Q: Which surface of this bacterial MoaF-like domain-containing protein does the nanobody cover?

The target sequence: MPTIEYMASNTPSPYVFPAVGNLYEVDYGGDLLVRLEFHSISSLTIYGMKGKYKDFVETVKIEVTPLRQDVFMVAWQEENQTTVVHVEDFGKGVIYANITKPGNEFMRIEGPFRRVE

The starting nanobody: QVQLQESGGGLVQAGGSLRLSCTVSGRTDRAGAIGWFRQAAGKGREFVAAMTLSAGITYHTDSVKGRFTISKDSAKNTMYLQMNSLKPEDTAVYYCAHFNFRGYLNREEDYDNWGQGTQVTVSS

Structure prediction before any mutation:
Amino acid sequence: MPTIEYMASNTPSPYVFPAVGNLYEVDYGGDLLVRLEFHSISSLTIYGMKGKYKDFVETVKIEVTPLRQDVFMVAWQEENQTTVVHVEDFGKGVIYANITKPGNEFMRIEGPFRRVE
Amino acid sequence: QVQLQESGGGLVQAGGSLRLSCTVSGRTDRAGAIGWFRQAAGKGREFVAAMTLSAGITYHTDSVKGRFTISKDSAKNTMYLQMNSLKPEDTAVYYCAHFNFRGYLNREEDYDNWGQGTQVTVSS
Repeated sequence: MPTIEYMASNTPSPYVFPAVGNLYEVDYGGDLLVRLEFHSISSLTIYGMKGKYKDFVETVKIEVTPLRQDVFMVAWQEENQTTVVHVEDFGKGVIYANITKPGNEFMRIEGPFRRVE
Repeated sequence: QVQLQESGGGLVQAGGSLRLSCTVSGRTDRAGAIGWFRQAAGKGREFVAAMTLSAGITYHTDSVKGRFTISKDSAKNTMYLQMNSLKPEDTAVYYCAHFNFRGYLNREEDYDNWGQGTQVTVSS
């Protein structure tokens, strides 16, 4: 698993990341339907549910940064060097994703998300 | 390292049932998966079914949907493949395997540890 380098001032946030222990589903449209299982504030498993990513699974180390009440930035790097930054808005129920793939392919996508079960 | 051992293979008549077990030992990752593959004589190894260890999400190849069920007993570190309505075409050596942390659950190259296999023979 790739390592995240995180460098910041040590100011703790009062906002608690609400996703730990839960499974979510995000619909980015088309065939891009993804499930997200947050094991901890540092660990996430991503499940592809449709299209070319159907049956794809990857577990990544994540860094969670609270931005404001109900809004969190989540960042990680995948084994193939894809980098992902989410803004997860639990108040609006929307995830915004910035994805840079190897070969300088850049995607900006967003979709509604919901807790599964 | 993860080690896997299959059991429960044998000879069964068409239409019958058999339950395979995969006992997992060694270091297990909560976020992993166990898959079942099979290899008929003279053919390549093909995906049958998989289950993720934490979320319990199950996957089946189309030819076994509705006939095969994958389940787990976390207390015994054991995964099961229940095979019902067996056909002669299901005859193969069945392998269980441990999924790496990244890849497609139906691709054998994305599994990093394999059992030795158990023979299933379905007679007509």

A: Mainly a set of strands and their adjoining loops. Binder CDR3 pairs backbone to backbone with the target strand from Asp55 to Thr59, while CDR2 lies against target Glu37 and Tyr47. Numbering is sequential along each chain, with no antibody scheme. All structures and binding outcomes here are computed predictions, not measurements.

Q: Does Ile57Trp+Tyr59Phe undermine the starting design's predicted binding?

A: Yes, severely. Binder Ile57 rests on target Tyr47, and binder Tyr59 on target Asp55, but the variant has no reliable placement. Added bulk or the missing hydroxyl could be responsible.

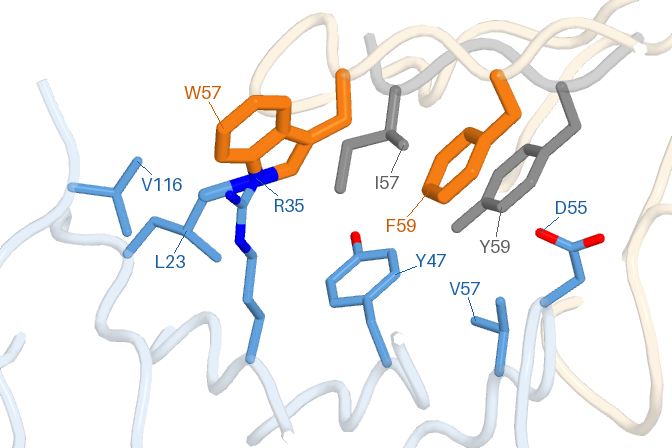
Ile57Trp+Tyr59Phe near target Tyr47 and Asp55, with old side chains gray, new ones orange and target residues blue. In every panel, a dashed line is a polar contact in that particular model; the text follows the consensus of the predictions, so the two can differ.

Q: Hypothetically, would Leu105Val make binding worse or better?

A: Far worse, by prediction. Binder Leu105 makes a backbone hydrogen bond with target Asp55 and touches target Val57. With the shorter valine, no convincing complex emerges, so the starting design stays.

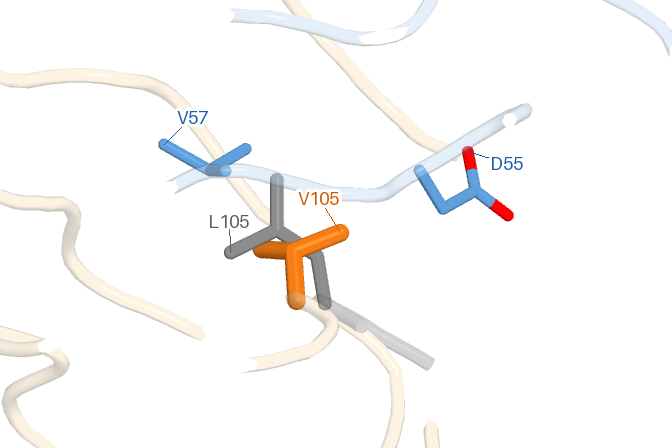
Leu105Val beside target Asp55 and Val57.

Q: I need a binder at least as good as the starting design. Does Thr52Ala+Tyr104Phe clear that bar?

A: Yes, it is predicted to surpass it, becoming the best design so far. Binder Ala52 still touches target Tyr47, and binder Ala55 now joins it. Binder Phe104 loses tyrosine's hydrogen bond to the target Lys52 backbone but stays against target Tyr53 and Phe56. A smaller residue 52 may let CDR2 settle closer, though neither mutation can be credited separately.

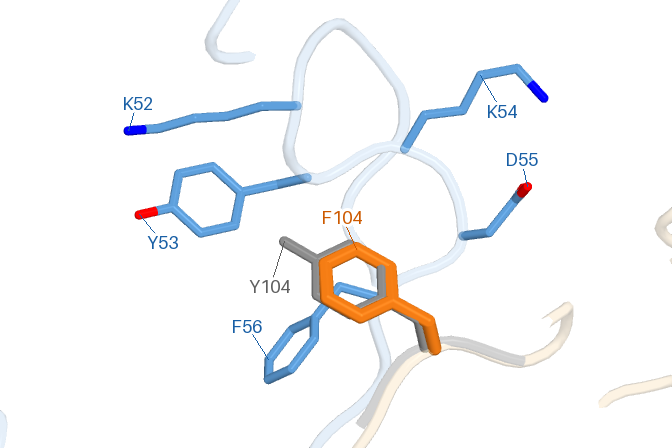
Tyr104Phe beside target Lys52, Tyr53 and Phe56.

Q: Is the Glu108Thr variant a stronger or weaker binder than the best design so far?

A: Neither; it is predicted to be about on par. This CDR3 position makes no lasting contact with either side chain, which may explain why its charge matters little. Glu108 stays.

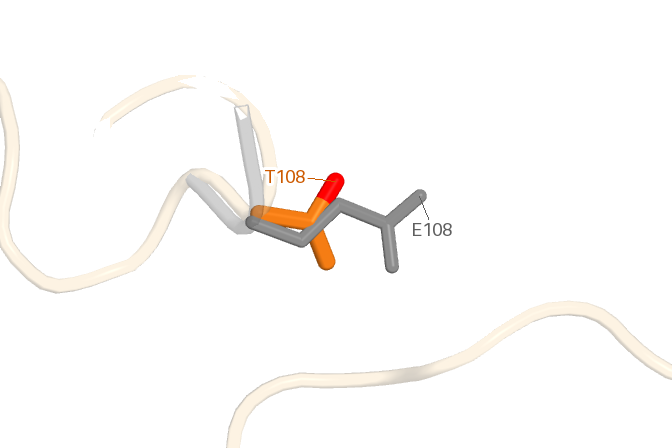
Glu108Thr, with no target residue close enough to draw.

Q: Does Ser54Phe undermine what the best design so far does well?

A: Yes, predicted binding falls sharply. Binder Ser54 in CDR2 hydrogen-bonds to target Glu37, and the variant cannot be placed with confidence. Phenylalanine has no hydroxyl to offer the carboxylate and needs much more room.

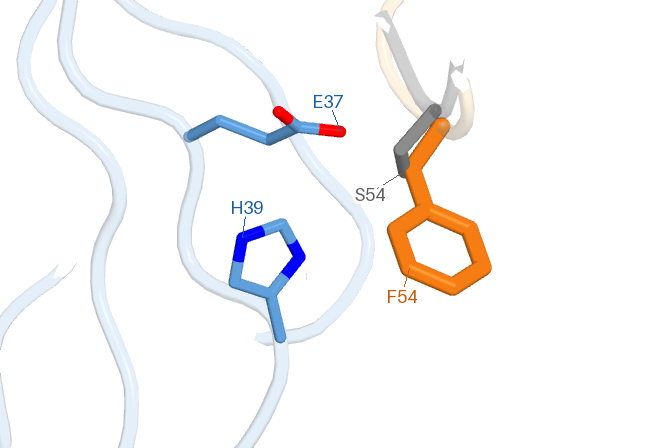
Ser54Phe near target Glu37 and His39.

Q: Would Ser54Phe+Leu105Val make binding worse or better?

A: Far worse, as modelled, with no dependable pose. The mutations alter the binder's contacts with target Glu37 and the Asp55 strand together, and Ser54Phe alone is enough to account for the drop.

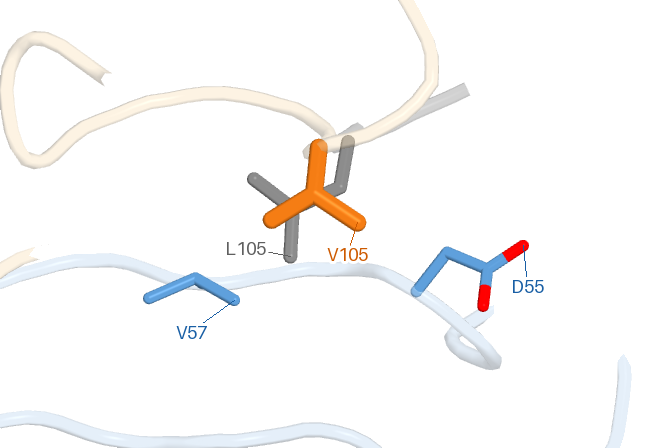
Leu105Val, from the paired variant, beside target Asp55 and Val57.

Q: Does Leu105Val+Asp112Ala clear the bar set by the best design so far?

A: Yes, it is predicted to surpass it, and both mutations carry forward. Binder Val105 keeps the backbone bond to target Asp55 and leans on that residue instead of Val57. Binder position 112 has no steady contact before or after. Removing its negative charge might suit this acidic surface, but the background has also changed since Leu105Val alone, so the cause is unresolved.

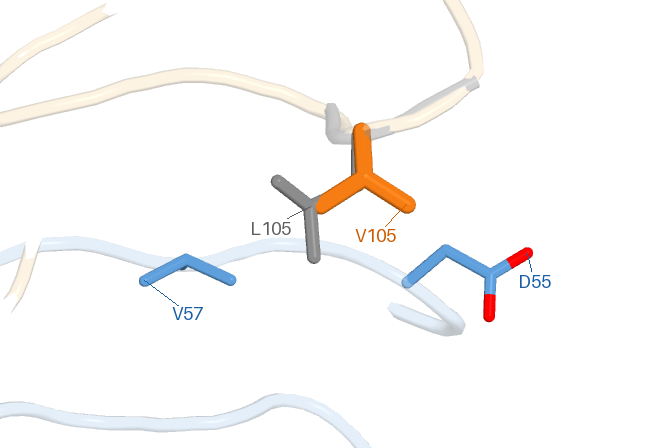
Leu105Val, from the variant with Asp112Ala, beside target Asp55 and Val57.

Q: Is Ser54Phe+Gly103Ile stronger or weaker than this new best design?

A: Much weaker, by prediction, with no trustworthy placement. Besides removing the hydroxyl that meets target Glu37, it adds a branched side chain where binder Gly103 pairs with the backbone of target Val57. Their effects cannot be separated here.

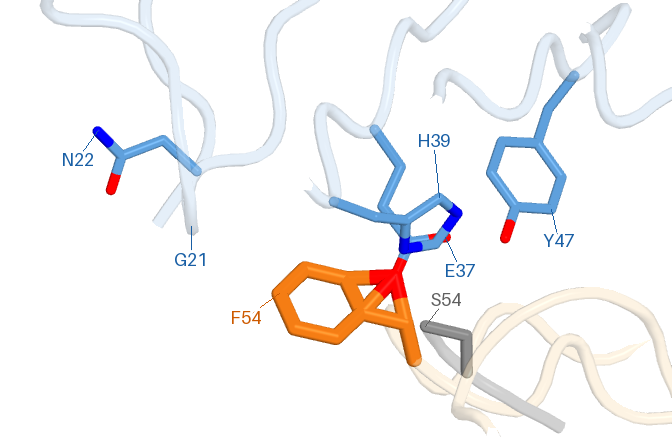
Ser54Phe, from the variant with Gly103Ile, near target Glu37, His39 and Tyr47.

Q: Does Leu53Trp undermine the best design so far?

A: No, it builds on its predicted binding and takes over as the best design so far. Neither leucine nor tryptophan at this CDR2 position touches the target consistently, so the contacts don't explain the gain. An effect on loop shape is one possibility.

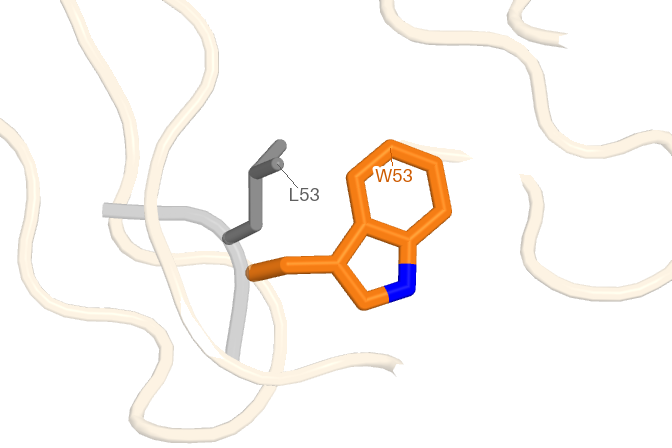
Leu53Trp, with no target residue close enough to draw.

Q: Hypothetically, would Gly103Val make binding worse or better?

A: The prediction is far worse. Binder Gly103 hydrogen-bonds to target Val57 through its backbone, and valine leaves no credible pose. Having no side chain probably lets glycine approach closely or adopt the shape this pairing needs.

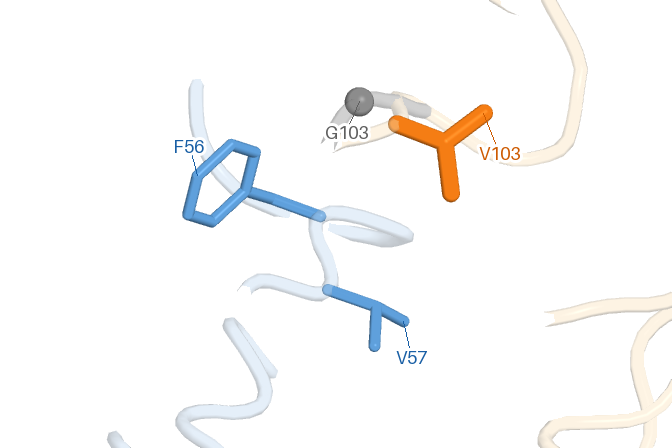
Gly103Val beside target Phe56 and Val57.

Q: Does Ile57Tyr at least match the best design so far?

A: No, its predicted binding falls short. Binder Tyr57 keeps isoleucine's contact with target Tyr47, reaches target Leu23 and hydrogen-bonds to target Arg35. However, binder Ala55 loses its own contact with Leu23. The larger ring may displace its neighbour, so added contacts need not mean a better fit.

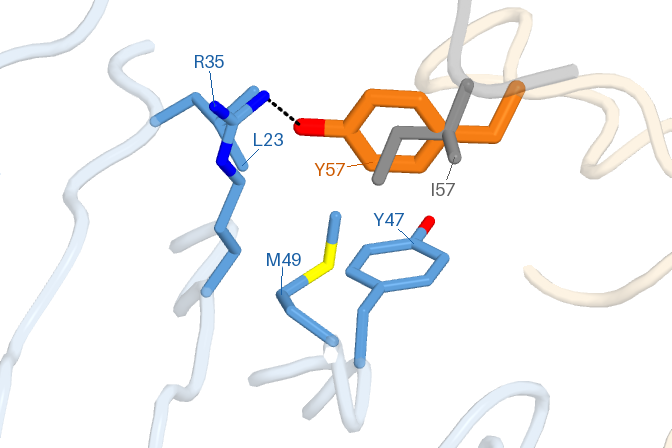
Ile57Tyr among target Leu23, Arg35 and Tyr47.

Q: Is Phe101Thr+Arg102Gln stronger or weaker?

A: Weaker, as computed. Binder Thr101 keeps the backbone bond to target Thr59 but loses phenylalanine's contact with target Glu79. Binder Gln102 still touches target Phe56, Glu58 and Glu79, but loses Asn80 and, being neutral, arginine's salt bridge to Glu58. Either mutation could contribute.

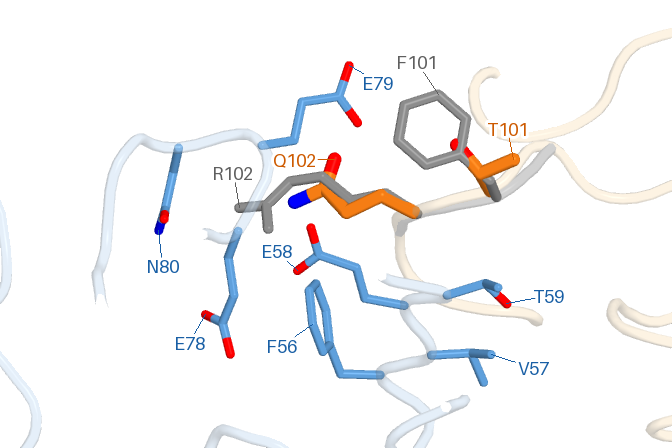
Phe101Thr+Arg102Gln near target Glu58, Thr59, Glu79 and Asn80.

Q: Does Gly103Phe+Phe104Tyr undermine the best design so far?

A: Yes, the predicted loss is large. Binder Phe103 retains the backbone bond and lies against target Val57, while binder Phe99 and Val105 lose their hold on that residue. Binder Tyr104 regains the bond to target Lys52 but leaves Tyr53 and Asp55, keeping Phe56. Crowding by Phe103 is a plausible cause, though it is not isolated.

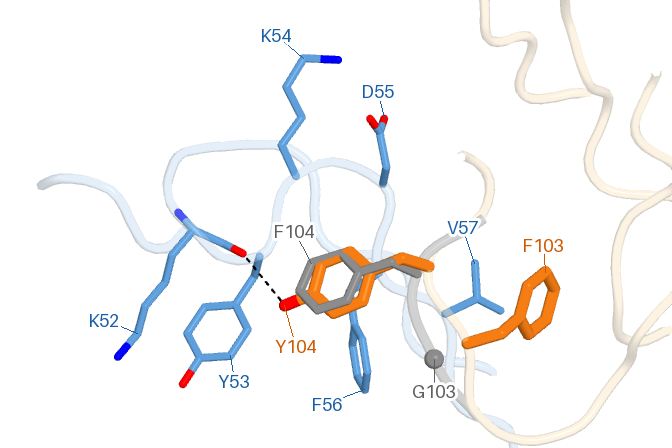
Gly103Phe+Phe104Tyr near target Lys52, Tyr53, Phe56 and Val57.

Q: Would Phe101Val make binding worse or better?

A: Worse, by prediction. The backbone bond to target Thr59 survives, but the contact with target Glu79 goes. Binder Ala55 also parts from target Leu23, and binder Val105 from target Val57. Like threonine, valine seems too short to replace the ring.

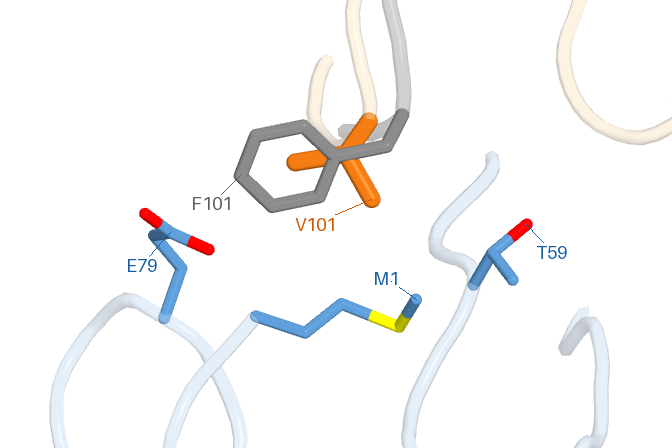
Phe101Val near target Thr59 and Glu79.

Q: Does Phe101Asp+Val105Asp clear the bar of the best design so far?

A: No, it is predicted to fall far short, with no settled pose. Binder Phe101 touches target Glu79, and binder Val105 touches target Asp55 and Val57. Aspartates here would trade nonpolar packing for likely repulsion from those acidic residues.

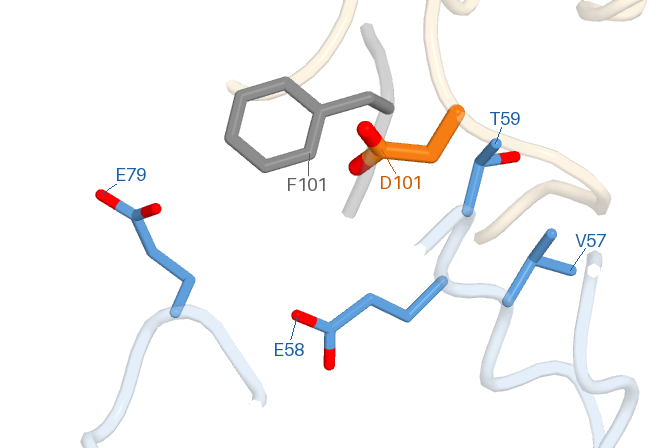
Phe101Asp, with the variant laid onto the earlier design's pose, near target Glu58, Thr59 and Glu79.

Q: Is Ser54Ala+Phe104Tyr stronger or weaker?

A: Far weaker in the prediction, and its placement is uncertain. Binder Ala54 lacks the hydroxyl for target Glu37, while Tyr104 adds one to the ring lying against target Tyr53, Asp55 and Phe56. The starting design accommodates Tyr104, so suspicion falls on losing serine's hydrogen bond, without proof.

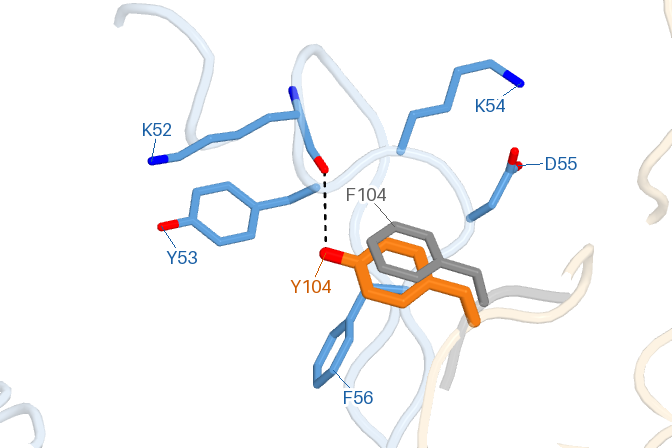
Phe104Tyr, from the variant with Ser54Ala, beside target Tyr53, Asp55 and Phe56.

Q: Does Ala31Phe+Phe104Leu undermine the best design so far?

A: No, it is predicted to keep pace, though it is not carried forward. In CDR1, binder Phe31 keeps alanine's contact with target His39 and adds Thr59. Binder Leu104 holds target Phe56 but loses Tyr53 and Asp55. A gain may offset a loss, or both may matter little.

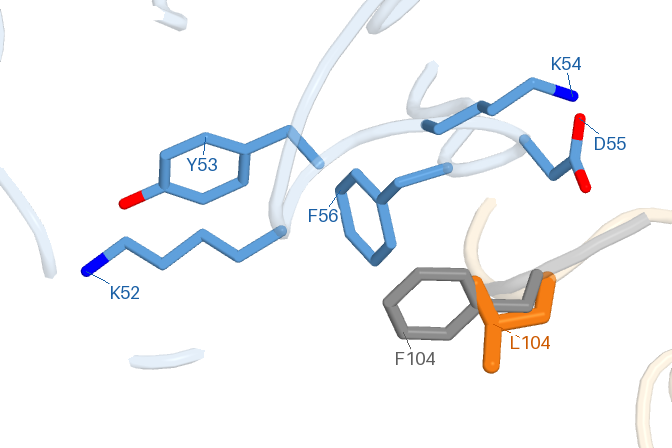
Phe104Leu, from the variant with Ala31Phe, beside target Tyr53, Asp55 and Phe56.

Q: Hypothetically, would Ala52Met make binding worse or better?

A: Far worse, as modelled. Binder Met52 still touches target Tyr47 and extends to target Val57, but binder Ala55 loses target Leu23. The long side chain may prop CDR2 away from the surface.

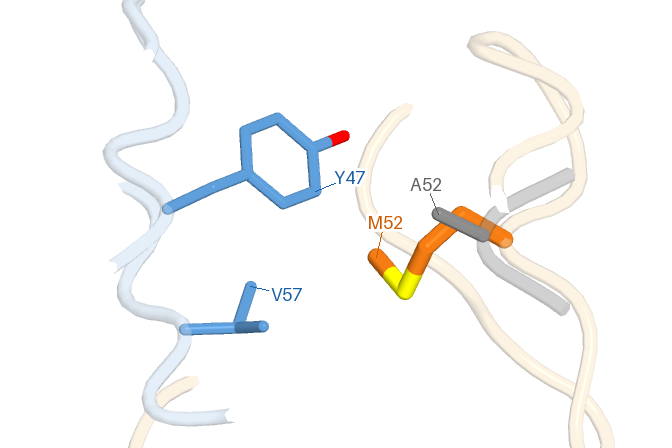
Ala52Met beside target Tyr47 and Val57.

Q: Which design is best overall?

A: The one carrying Thr52Ala+Leu53Trp+Tyr104Phe+Leu105Val+Asp112Ala. It is predicted to bind far better than the start, with a confidently modelled interface.

Its sequence: QVQLQESGGGLVQAGGSLRLSCTVSGRTDRAGAIGWFRQAAGKGREFVAAMAWSAGITYHTDSVKGRFTISKDSAKNTMYLQMNSLKPEDTAVYYCAHFNFRGFVNREEDYANWGQGTQVTVSS

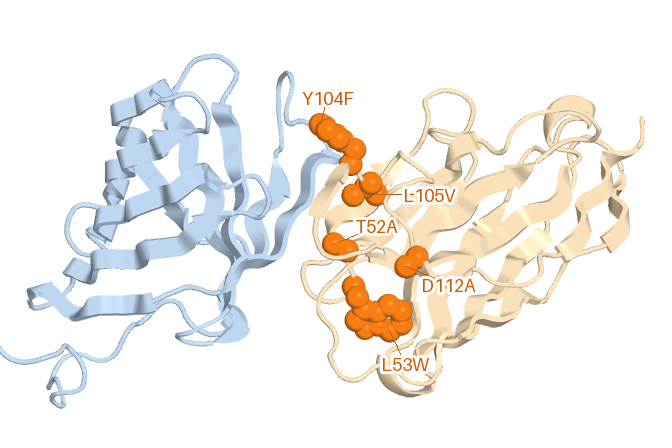
The whole final complex, with the target pale blue, the binder pale orange and side chains that differ from the start as orange spheres.

Q: What does this target want from a binder?

A: The predictions favor a CDR3 whose positions 101, 103 and 105 pair with the backbone of target Thr59, Val57 and Asp55. That goes with a large ring at 101, glycine at 103 and a nonpolar residue at 105, where valine's success depends on the surrounding sequence. Binder Arg102 supplies a positive charge for target Glu58, Phe99 covers target Val57, and a hydrophobic residue at 104 meets target Phe56.

In CDR2, they favor a small residue at 52 and isoleucine at 57 against target Tyr47, Ser54 for target Glu37, and Trp53 for reasons that remain unclear. They disfavor bulk at binder positions 52, 54, 57 and 103, a shorter side chain at 101, and acidic residues at 101 and 105 together, facing the target's own carboxylates.